# Mutating a helical minibinder against a cupin domain

The binder covered a patch of a cupin domain-containing protein from Alphaproteobacteria, where a strand and loop near the N-terminus lie beside the C-terminal segment. The surface mixed exposed aliphatic side chains with arginines and glutamates. All structures and binding outcomes here were computed, and none came from an experiment.

Target sequence: MARTMRRGEARVLDLPGRIATEVASAATGASSSTVRLVEIAPGTTSRGPHLHDGFEEVIHVLEGTGVLRTDGGDHPLAPGDTALVPSGERHQTVNTGDVTLALFCVFPVADIRPGTREFESWDSA

Starting binder, 64 residues: SLSLISLDFRLENLQLEIFDLLAEAAKADGEEQEEIYQKIAALKEAYDYYLREYEERKKEKKKQ

Co-folded model of the target and the binder:
């Protein structure tokens, strides 16, 4: 049965340099998708490089400017842009502007924890 | 000692675990519910500890 959720009902992850609001996931009854609204503060690279093993990520830019940093180079991000990060590709979203970088992040799995891998630096093996 | 990346990851996982336990507590009652809340309290203490560690590591990097 279809349902709607108010943004204020979602789980809010208050993390260093960013807020991630989990608007859809297994916790909200989804069987095959996670959606996070990610808001990254100016002047921080708050999260290290990471990848998602077994699923891709679609990143849509709502506000602000930045880069999607990958092993293959930096990809500019501006409002309205959409990036596809394939499974296994290390990436990092960086706010290069002076306002919040707001991202709408979609994952085709209901729980991203089992497949997400964090790296200490870009030089990590 | 833990890196900023490792501390960030622990902070996220602790918050998700606390949320999962809160959902379990809402379905429980009596002694079971109280035990879940005690576990939540312990996880909140761990979160506060790692957040302080994160902030201390961040200050040390700024001094570099």
């Amino acid at each position: 049965m279809a349902r709607t959720m108010r943004r204020g009902e979602a789980r809010v992850l208050d993390l260093p340099g960013r807020i991630a609001t989990e608007v859809a996931s297994a916790a909200t009854g989804a069987s095959s998708s996670t959606v996070r609204l990610v808001e990254i503060a100016p002047g921080t690279t708050s999260r290290g490089p990471h990848l998602h093993d077994g699923f891709e990520e679609v990143i849509h830019v709502l506000e602000g400017t930045g880069v999607l940093r990958t092993d293959g180079g930096d990809h500019p991000l501006a409002p309205g842009d959409t990036a596809l990060v394939p499974s296994g590709e290390r990436h990092q979203t960086v706010n290069t502007g002076d306002v919040t970088l707001a991202l709408f992040c979609v994952f085709p799995v209901a729980d991203i924890r089992p497949g997400t891998r964090e790296f200490e630096s870009w030089d990590s093996a | 000692s833990l890196s900023l990346i490792s501390l960030d990851f622990r902070l996220e996982n602790l918050q998700l675990e606390i949320f999962d336990l809160l959902a379990e507590a809402a379905k429980a009652d009596g002694e079971e519910q109280e035990e879940i809340y005690q576990k939540i309290a312990a996880l909140k203490e761990a979160y506060d500890y790692y957040l302080r560690e994160y902030e201390e590591r961040k200050k040390e990097k700024k001094k570099q």

The binder's first helix made most of the contacts, with a few more from its N-terminal loop and second helix. Each step mutated the binder and was compared with the baseline, the best design up to that point.

## Step 1: S3Y+E12Q

S3Y+E12Q reduced predicted binding. Binder Ser3 had hydrogen-bonded to target Glu120, and binder Glu12 had formed a salt bridge with target Arg36, which neutral glutamine cannot reproduce. The variant could not be placed reliably, leaving the cause uncertain.

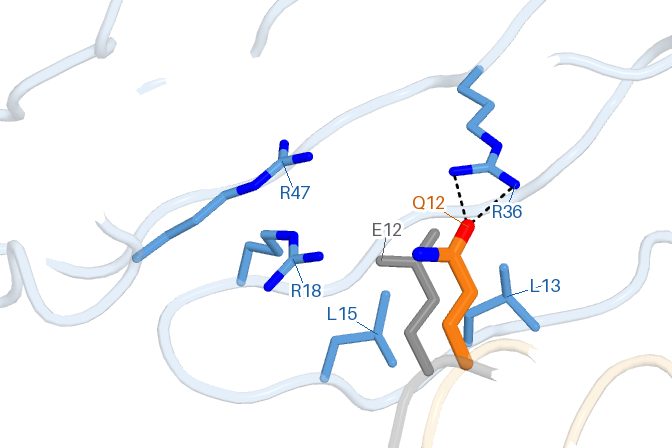
E12Q near target Leu15, Arg18 and Arg36, with the old side chain gray, the new one orange and target residues blue. Here and below, any dashes link polar atoms that lie close in one sampled model; the discussion ignores those that don't recur across predictions.

## Step 2: Q15F+F19D+D20Y

Predicted binding fell sharply with Q15F+F19D+D20Y, and no dependable pose emerged. The mutations removed side chains that had hydrogen-bonded to the target's Asp14 backbone (Gln15), covered its Arg11, Val12 and Leu13 (Phe19), and paired with its Arg11 and Arg113 (Asp20).

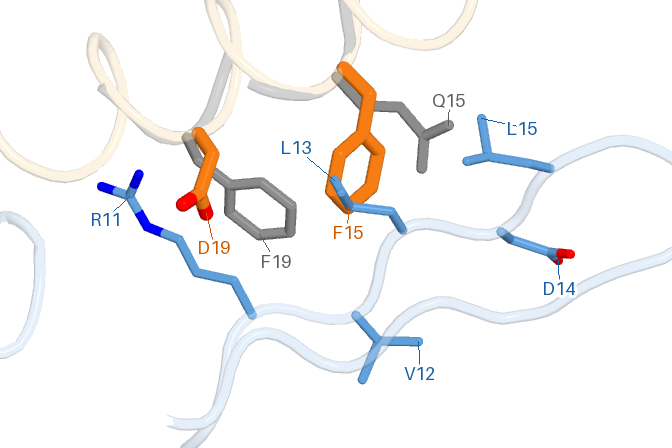
Q15F and F19D beside target Arg11 through Leu15, with the variant overlaid on the earlier pose.

## Step 3: S3K+I5L

S3K+I5L was inferior by the score. Binder Lys3 rested against target Glu120 without serine's hydrogen bond, and Leu5 traded contact with target Gly48 for Phe119. A new salt bridge from binder Glu12 to target Arg18 apparently did not compensate.

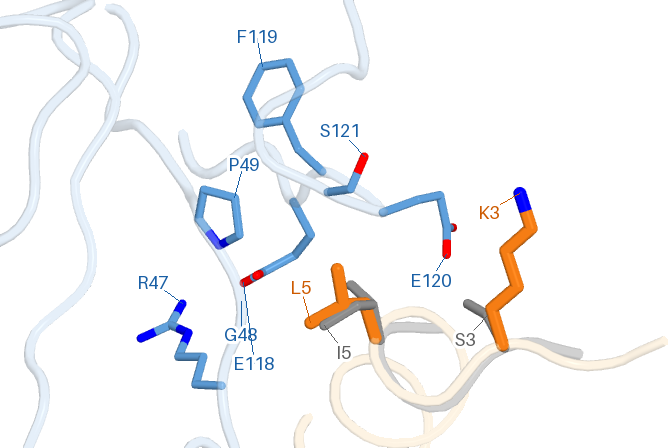
S3K and I5L near target Gly48, Phe119 and Glu120.

## Step 4: F9H+F19Y

F9H+F19Y improved predicted binding and became the baseline. Binder His9 lay against target Glu118, as phenylalanine had, perhaps offering the acid a more polar neighbor. Tyr19 retained contact with target Arg11 and added a hydrogen bond to the Val12 backbone, plausibly through its hydroxyl. Neither mutation was tested alone.

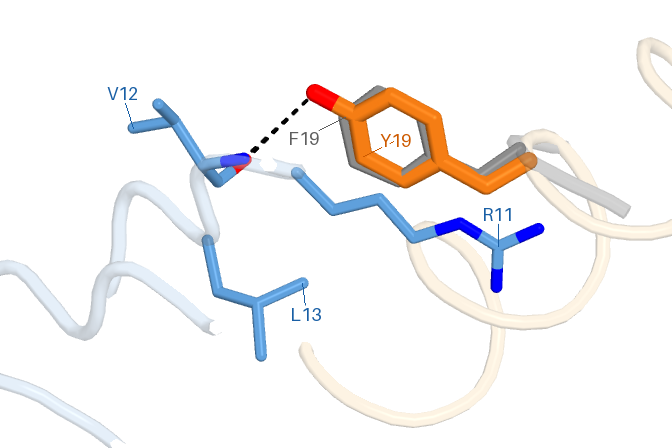
F19Y against target Arg11, Val12 and Leu13.

## Step 5: D20I+A23V

With D20I+A23V, predicted binding was greatly reduced and the pose was unresolved. Binder Ala23 had only grazed target Arg11, so the likelier cause was replacing Asp20, which bridged target Arg11 and Arg113, with a hydrocarbon.

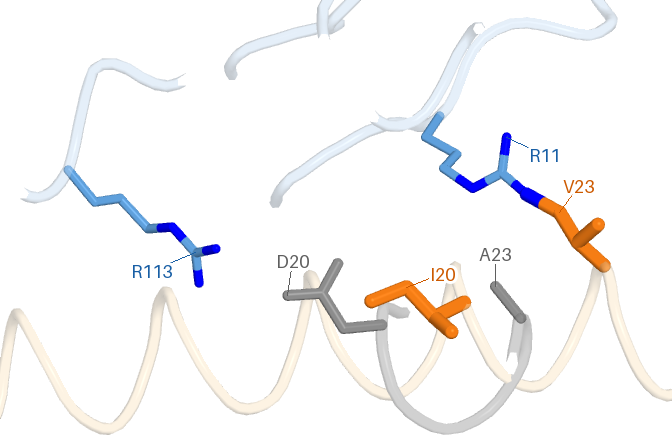
D20I and A23V near target Arg11 and Arg113.

## Step 6: D8Y+L16F

D8Y+L16F scored as inferior to the baseline. Binder Tyr8 spread across target Leu15, Pro16, Ser46 and Arg47, but exchanged the Arg18 salt bridge for a hydrogen bond. Phe16 kept leucine's partners, while binder Glu12 lost its bridge to target Arg36. The added surface apparently did not repay the lost charge pairs.

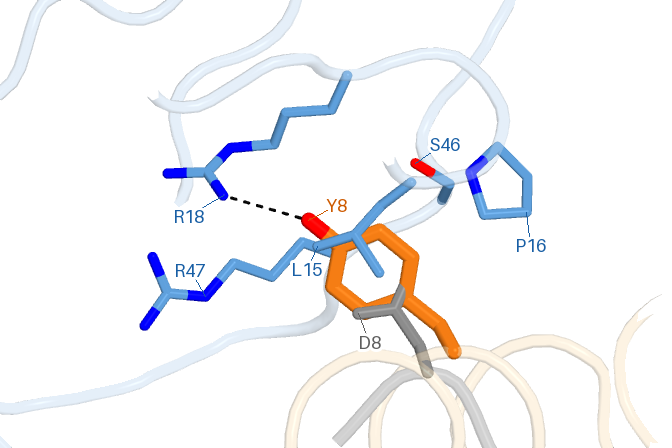
D8Y among target Leu15, Pro16, Arg18, Ser46 and Arg47.

## Step 7: S6K+E12N

S6K+E12N caused a large drop in predicted binding and left the binding position uncertain. Binder Ser6 had hydrogen-bonded to target Glu120. Asn12, shorter than glutamate and uncharged, could not preserve the salt bridge to target Arg36. Either change may have mattered.

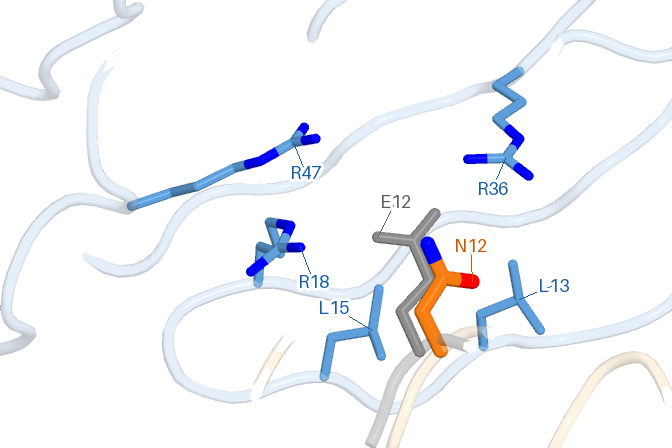
E12N near target Leu13, Leu15 and Arg36.

## Step 8: L16F+Y54W

L16F+Y54W was far inferior by the score. Binder Phe16 additionally reached target Glu22, while Trp54 stayed on target Pro16. Elsewhere, binder Ser3 and Ser6 lost their hydrogen bonds to target Glu120, and Asp8 approached the like-charged target Glu118. The larger rings may have shifted the helix.

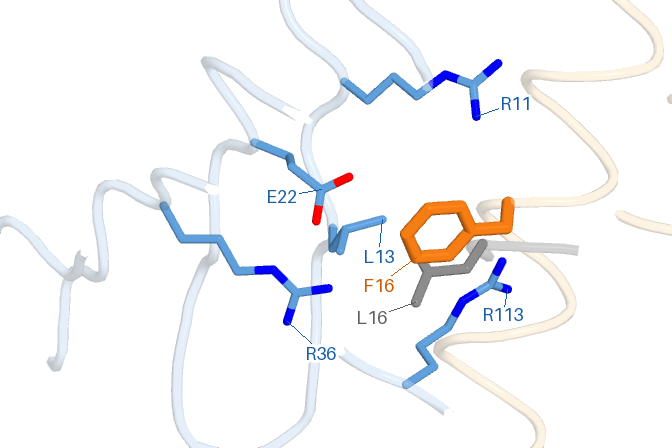
L16F near target Leu13, Glu22 and Arg113.

## Step 9: I5A+Y37E

I5A+Y37E left predicted binding essentially unchanged and was not kept. Binder Ala5 touched target Glu118 instead of Gly48 and Glu120, and position 37 stayed outside the interface. Binder Ser6's hydrogen bond and Asp20's bridge to target Arg113 disappeared, perhaps offset by a new bond from the binder's Leu4 backbone to target Glu120.

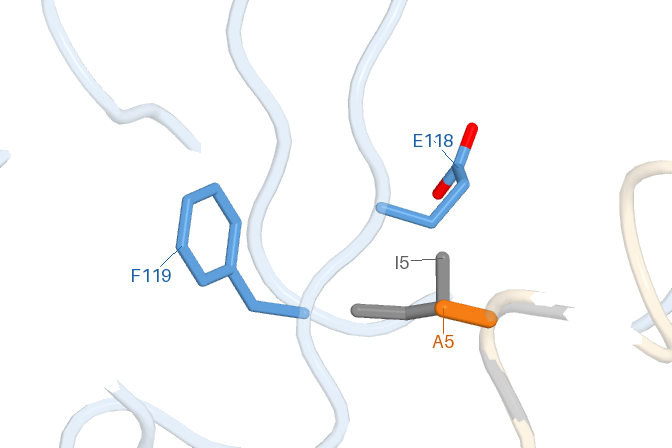
I5A near target Glu118 and Phe119, with the old binder overlaid on the new pose.

## Step 10: S3N+A23K

Predicted binding was strongly reduced by S3N+A23K, which yielded no trustworthy pose. Asn3 replaced a binder serine bonded to target Glu120, and Lys23 introduced a positive charge near target Arg11, where repulsion was plausible.

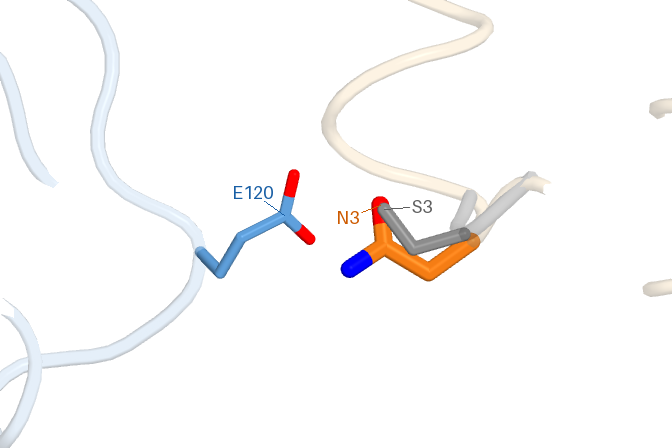
S3N beside target Glu120, with the variant overlaid on the earlier pose.

## Step 11: N13M+A23D+Y54F

N13M+A23D+Y54F was superior by the score, and all three mutations were carried forward. Binder Met13 reached target Arg113, which asparagine had not steadily contacted. Asp23 turned a glancing contact with target Arg11 into a salt bridge. Phe54 touched target Ser46 as well as Pro16, and binder Asp8 gained a hydrogen bond to that serine. The individual contributions could not be separated.

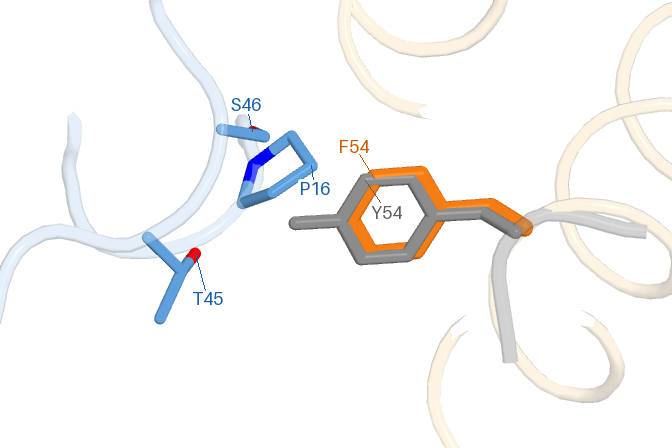
Y54F beside target Pro16, Thr45 and Ser46.

## Step 12: L16E+Y19F+F54I

L16E+Y19F+F54I markedly reduced predicted binding, although binder Glu16 formed salt bridges with target Arg36 and Arg113. Phe19 lacked the hydrogen bond to the target's Val12 backbone, Ile54 no longer reached target Ser46, and Met13 left target Arg113. These losses, or the cost of placing a charge against target Leu13, may have outweighed the new bridges.

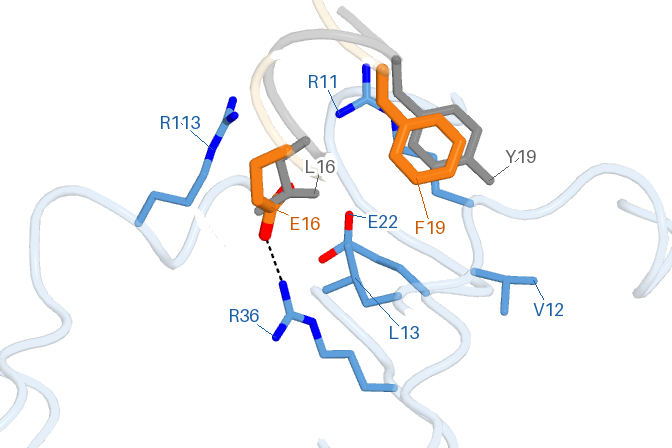
L16E and Y19F near target Val12, Leu13, Arg36 and Arg113.

## Step 13: I5P+L16M

Predicted binding improved with I5P+L16M, making this the baseline. Binder Pro5 kept contact with target Glu120 but not Gly48, Met16 retained target Leu13 and Arg113, and Asp8 newly touched target Arg47. These small changes did not clearly explain the gain. Proline often suits the start of a helix, and flexible methionine may have fitted its site better.

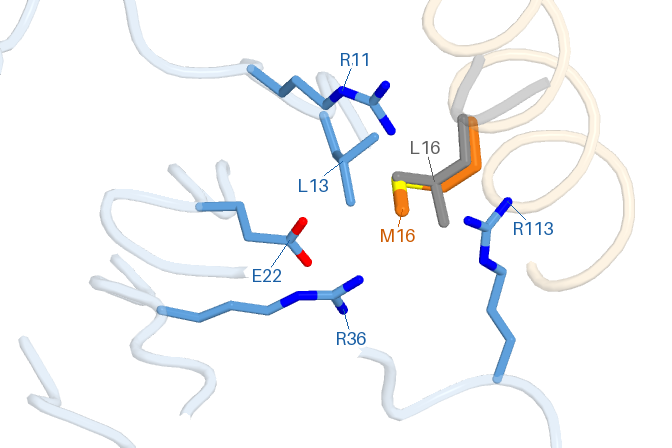
L16M near target Leu13 and Arg113.

## Step 14: D8Y+Y19Q

The D8Y+Y19Q variant scored as greatly inferior. Binder Tyr8 again covered more surface but gave up the salt bridge to target Arg18, along with the hydrogen bond to Ser46. Gln19 touched only target Arg11, suggesting that a ring was needed to cover Val12 and Leu13.

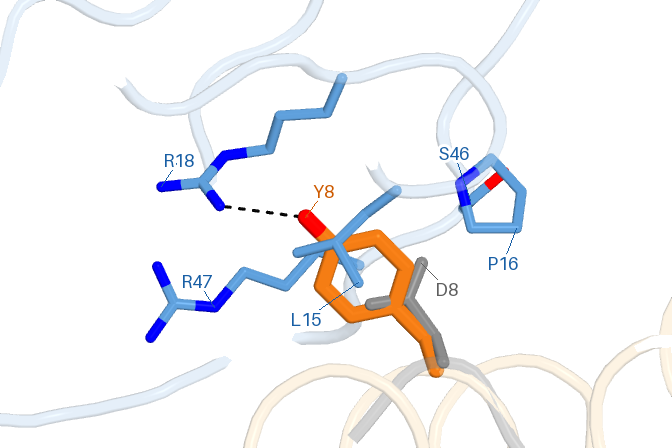
D8Y beside target Pro16, Arg18 and Ser46.

## Step 15: L11D+Y19N+D20L

L11D+Y19N+D20L reduced predicted binding steeply, and no convincing complex was modelled. The mutations put an acid where binder Leu11 had met target Pro16, removed the ring at position 19, and eliminated the charge that paired with target Arg11 and Arg113. Any of these could have contributed.

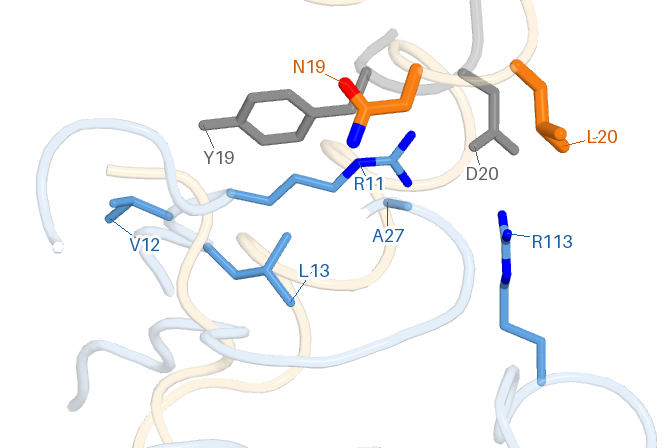
Y19N and D20L near target Arg11, Val12, Leu13 and Arg113, with the variant overlaid on the earlier pose.

## Step 16: L11N+D23A

A large reduction in predicted binding followed L11N+D23A. Binder Asn11 only brushed target Pro16, a nonpolar ring presumably better matched by leucine, and Ala23 lost the salt bridge to target Arg11. The hydrogen bonds from binder Ser3, Ser6 and Asp8 also disappeared.

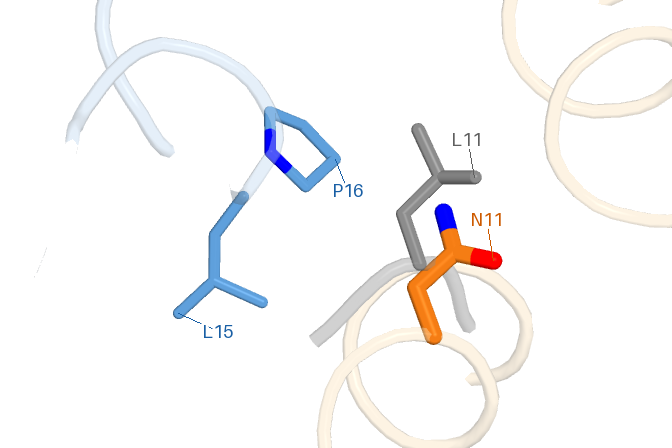
L11N beside target Leu15 and Pro16.

## Step 17: Q15N+M16Y+D23Y

By the score, Q15N+M16Y+D23Y was far inferior. Binder Asn15 preserved glutamine's contacts, and Tyr16 added hydrogen bonds to target Glu22 and Arg36. However, Tyr23 abandoned the bridge to target Arg11, and binder Asp8 lost contact with target Pro16 and Ser46. A ring at position 16 may again have displaced the helix.

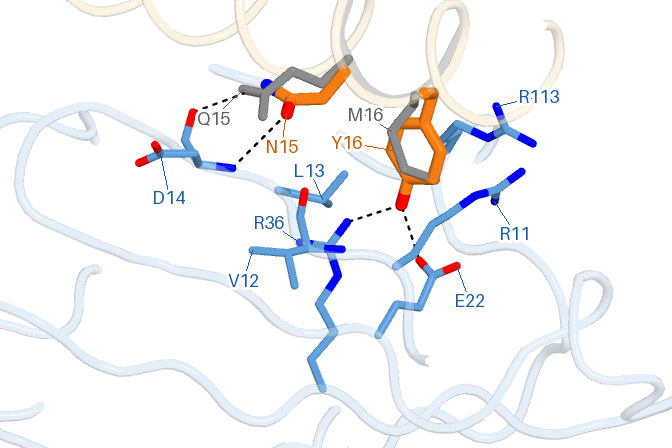
M16Y and Q15N near target Leu13, Asp14, Glu22 and Arg36.

## Step 18: E12T+D20G+F54W

E12T+D20G+F54W left predicted binding much reduced. Binder Thr12 and Gly20 could not make the salt bridges to target Arg36, Arg11 and Arg113, and glycine may also have weakened the helix. Trp54 added a hydrogen bond to target Ser46, apparently too little to compensate.

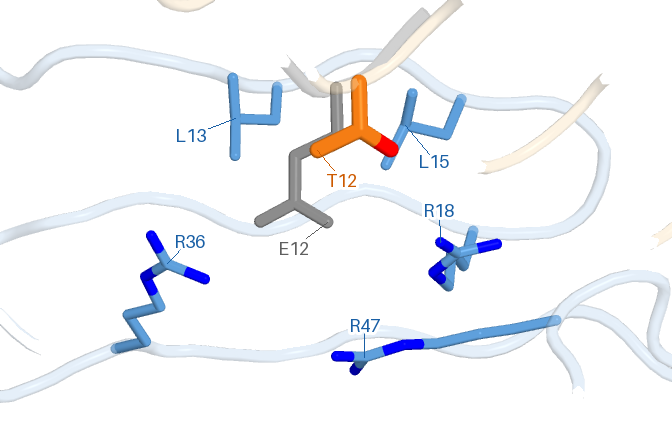
E12T near target Leu15, Arg18 and Arg36.

## The final design

The best design came from step 13 and carried I5P+F9H+N13M+L16M+F19Y+A23D+Y54F. Its predicted binding was greatly improved over the start, and its interface was modelled with confidence.

Final binder: SLSLPSLDHRLEMLQMEIYDLLDEAAKADGEEQEEIYQKIAALKEAYDYYLREFEERKKEKKKQ

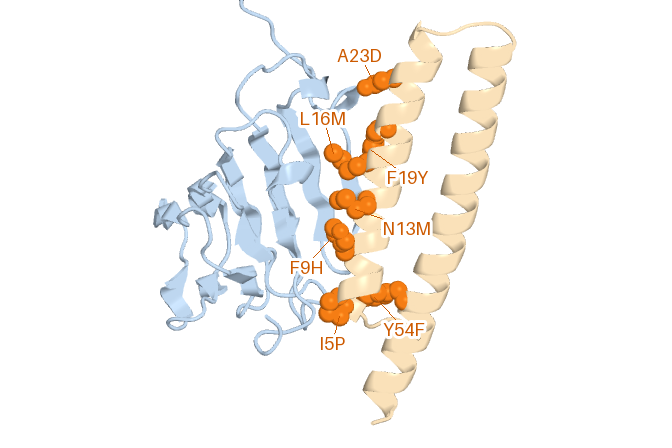
The final complex, with the target pale blue, the binder pale orange and side chains that differ from the start as orange spheres.

## What the predictions favored on this target

The predictions favored a row of binder acids facing target arginines: Asp8 with Arg18, Glu12 with Arg36, Asp20 with Arg11 and Arg113, and Asp23 with Arg11. Every variant that replaced one of these fared worse, although each also carried other mutations.

Between the acids, they favored flexible nonpolar side chains: binder Met13 against target Arg113, and Met16 against target Leu13 and Arg113. Tyrosine suited binder position 19, covering the target strand while bonding to its backbone, as Gln15 also did. Binder Leu11 and Phe54 supplied nonpolar cover for target Pro16. Near the binder's N-terminus, Ser3 and Ser6 bonded to target Glu120 and His9 met target Glu118, while position 5 appeared to accept small residues or proline.

Changes to avoid, as far as these combined mutations showed, were rings at binder positions 8 and 16, an acid at 16, polar residues at 11, loss of the ring at 19, tryptophan or isoleucine at 54, and larger residues in place of the two serines. Extra contacts repeatedly failed to improve predicted binding when existing salt bridges or hydrogen bonds were lost.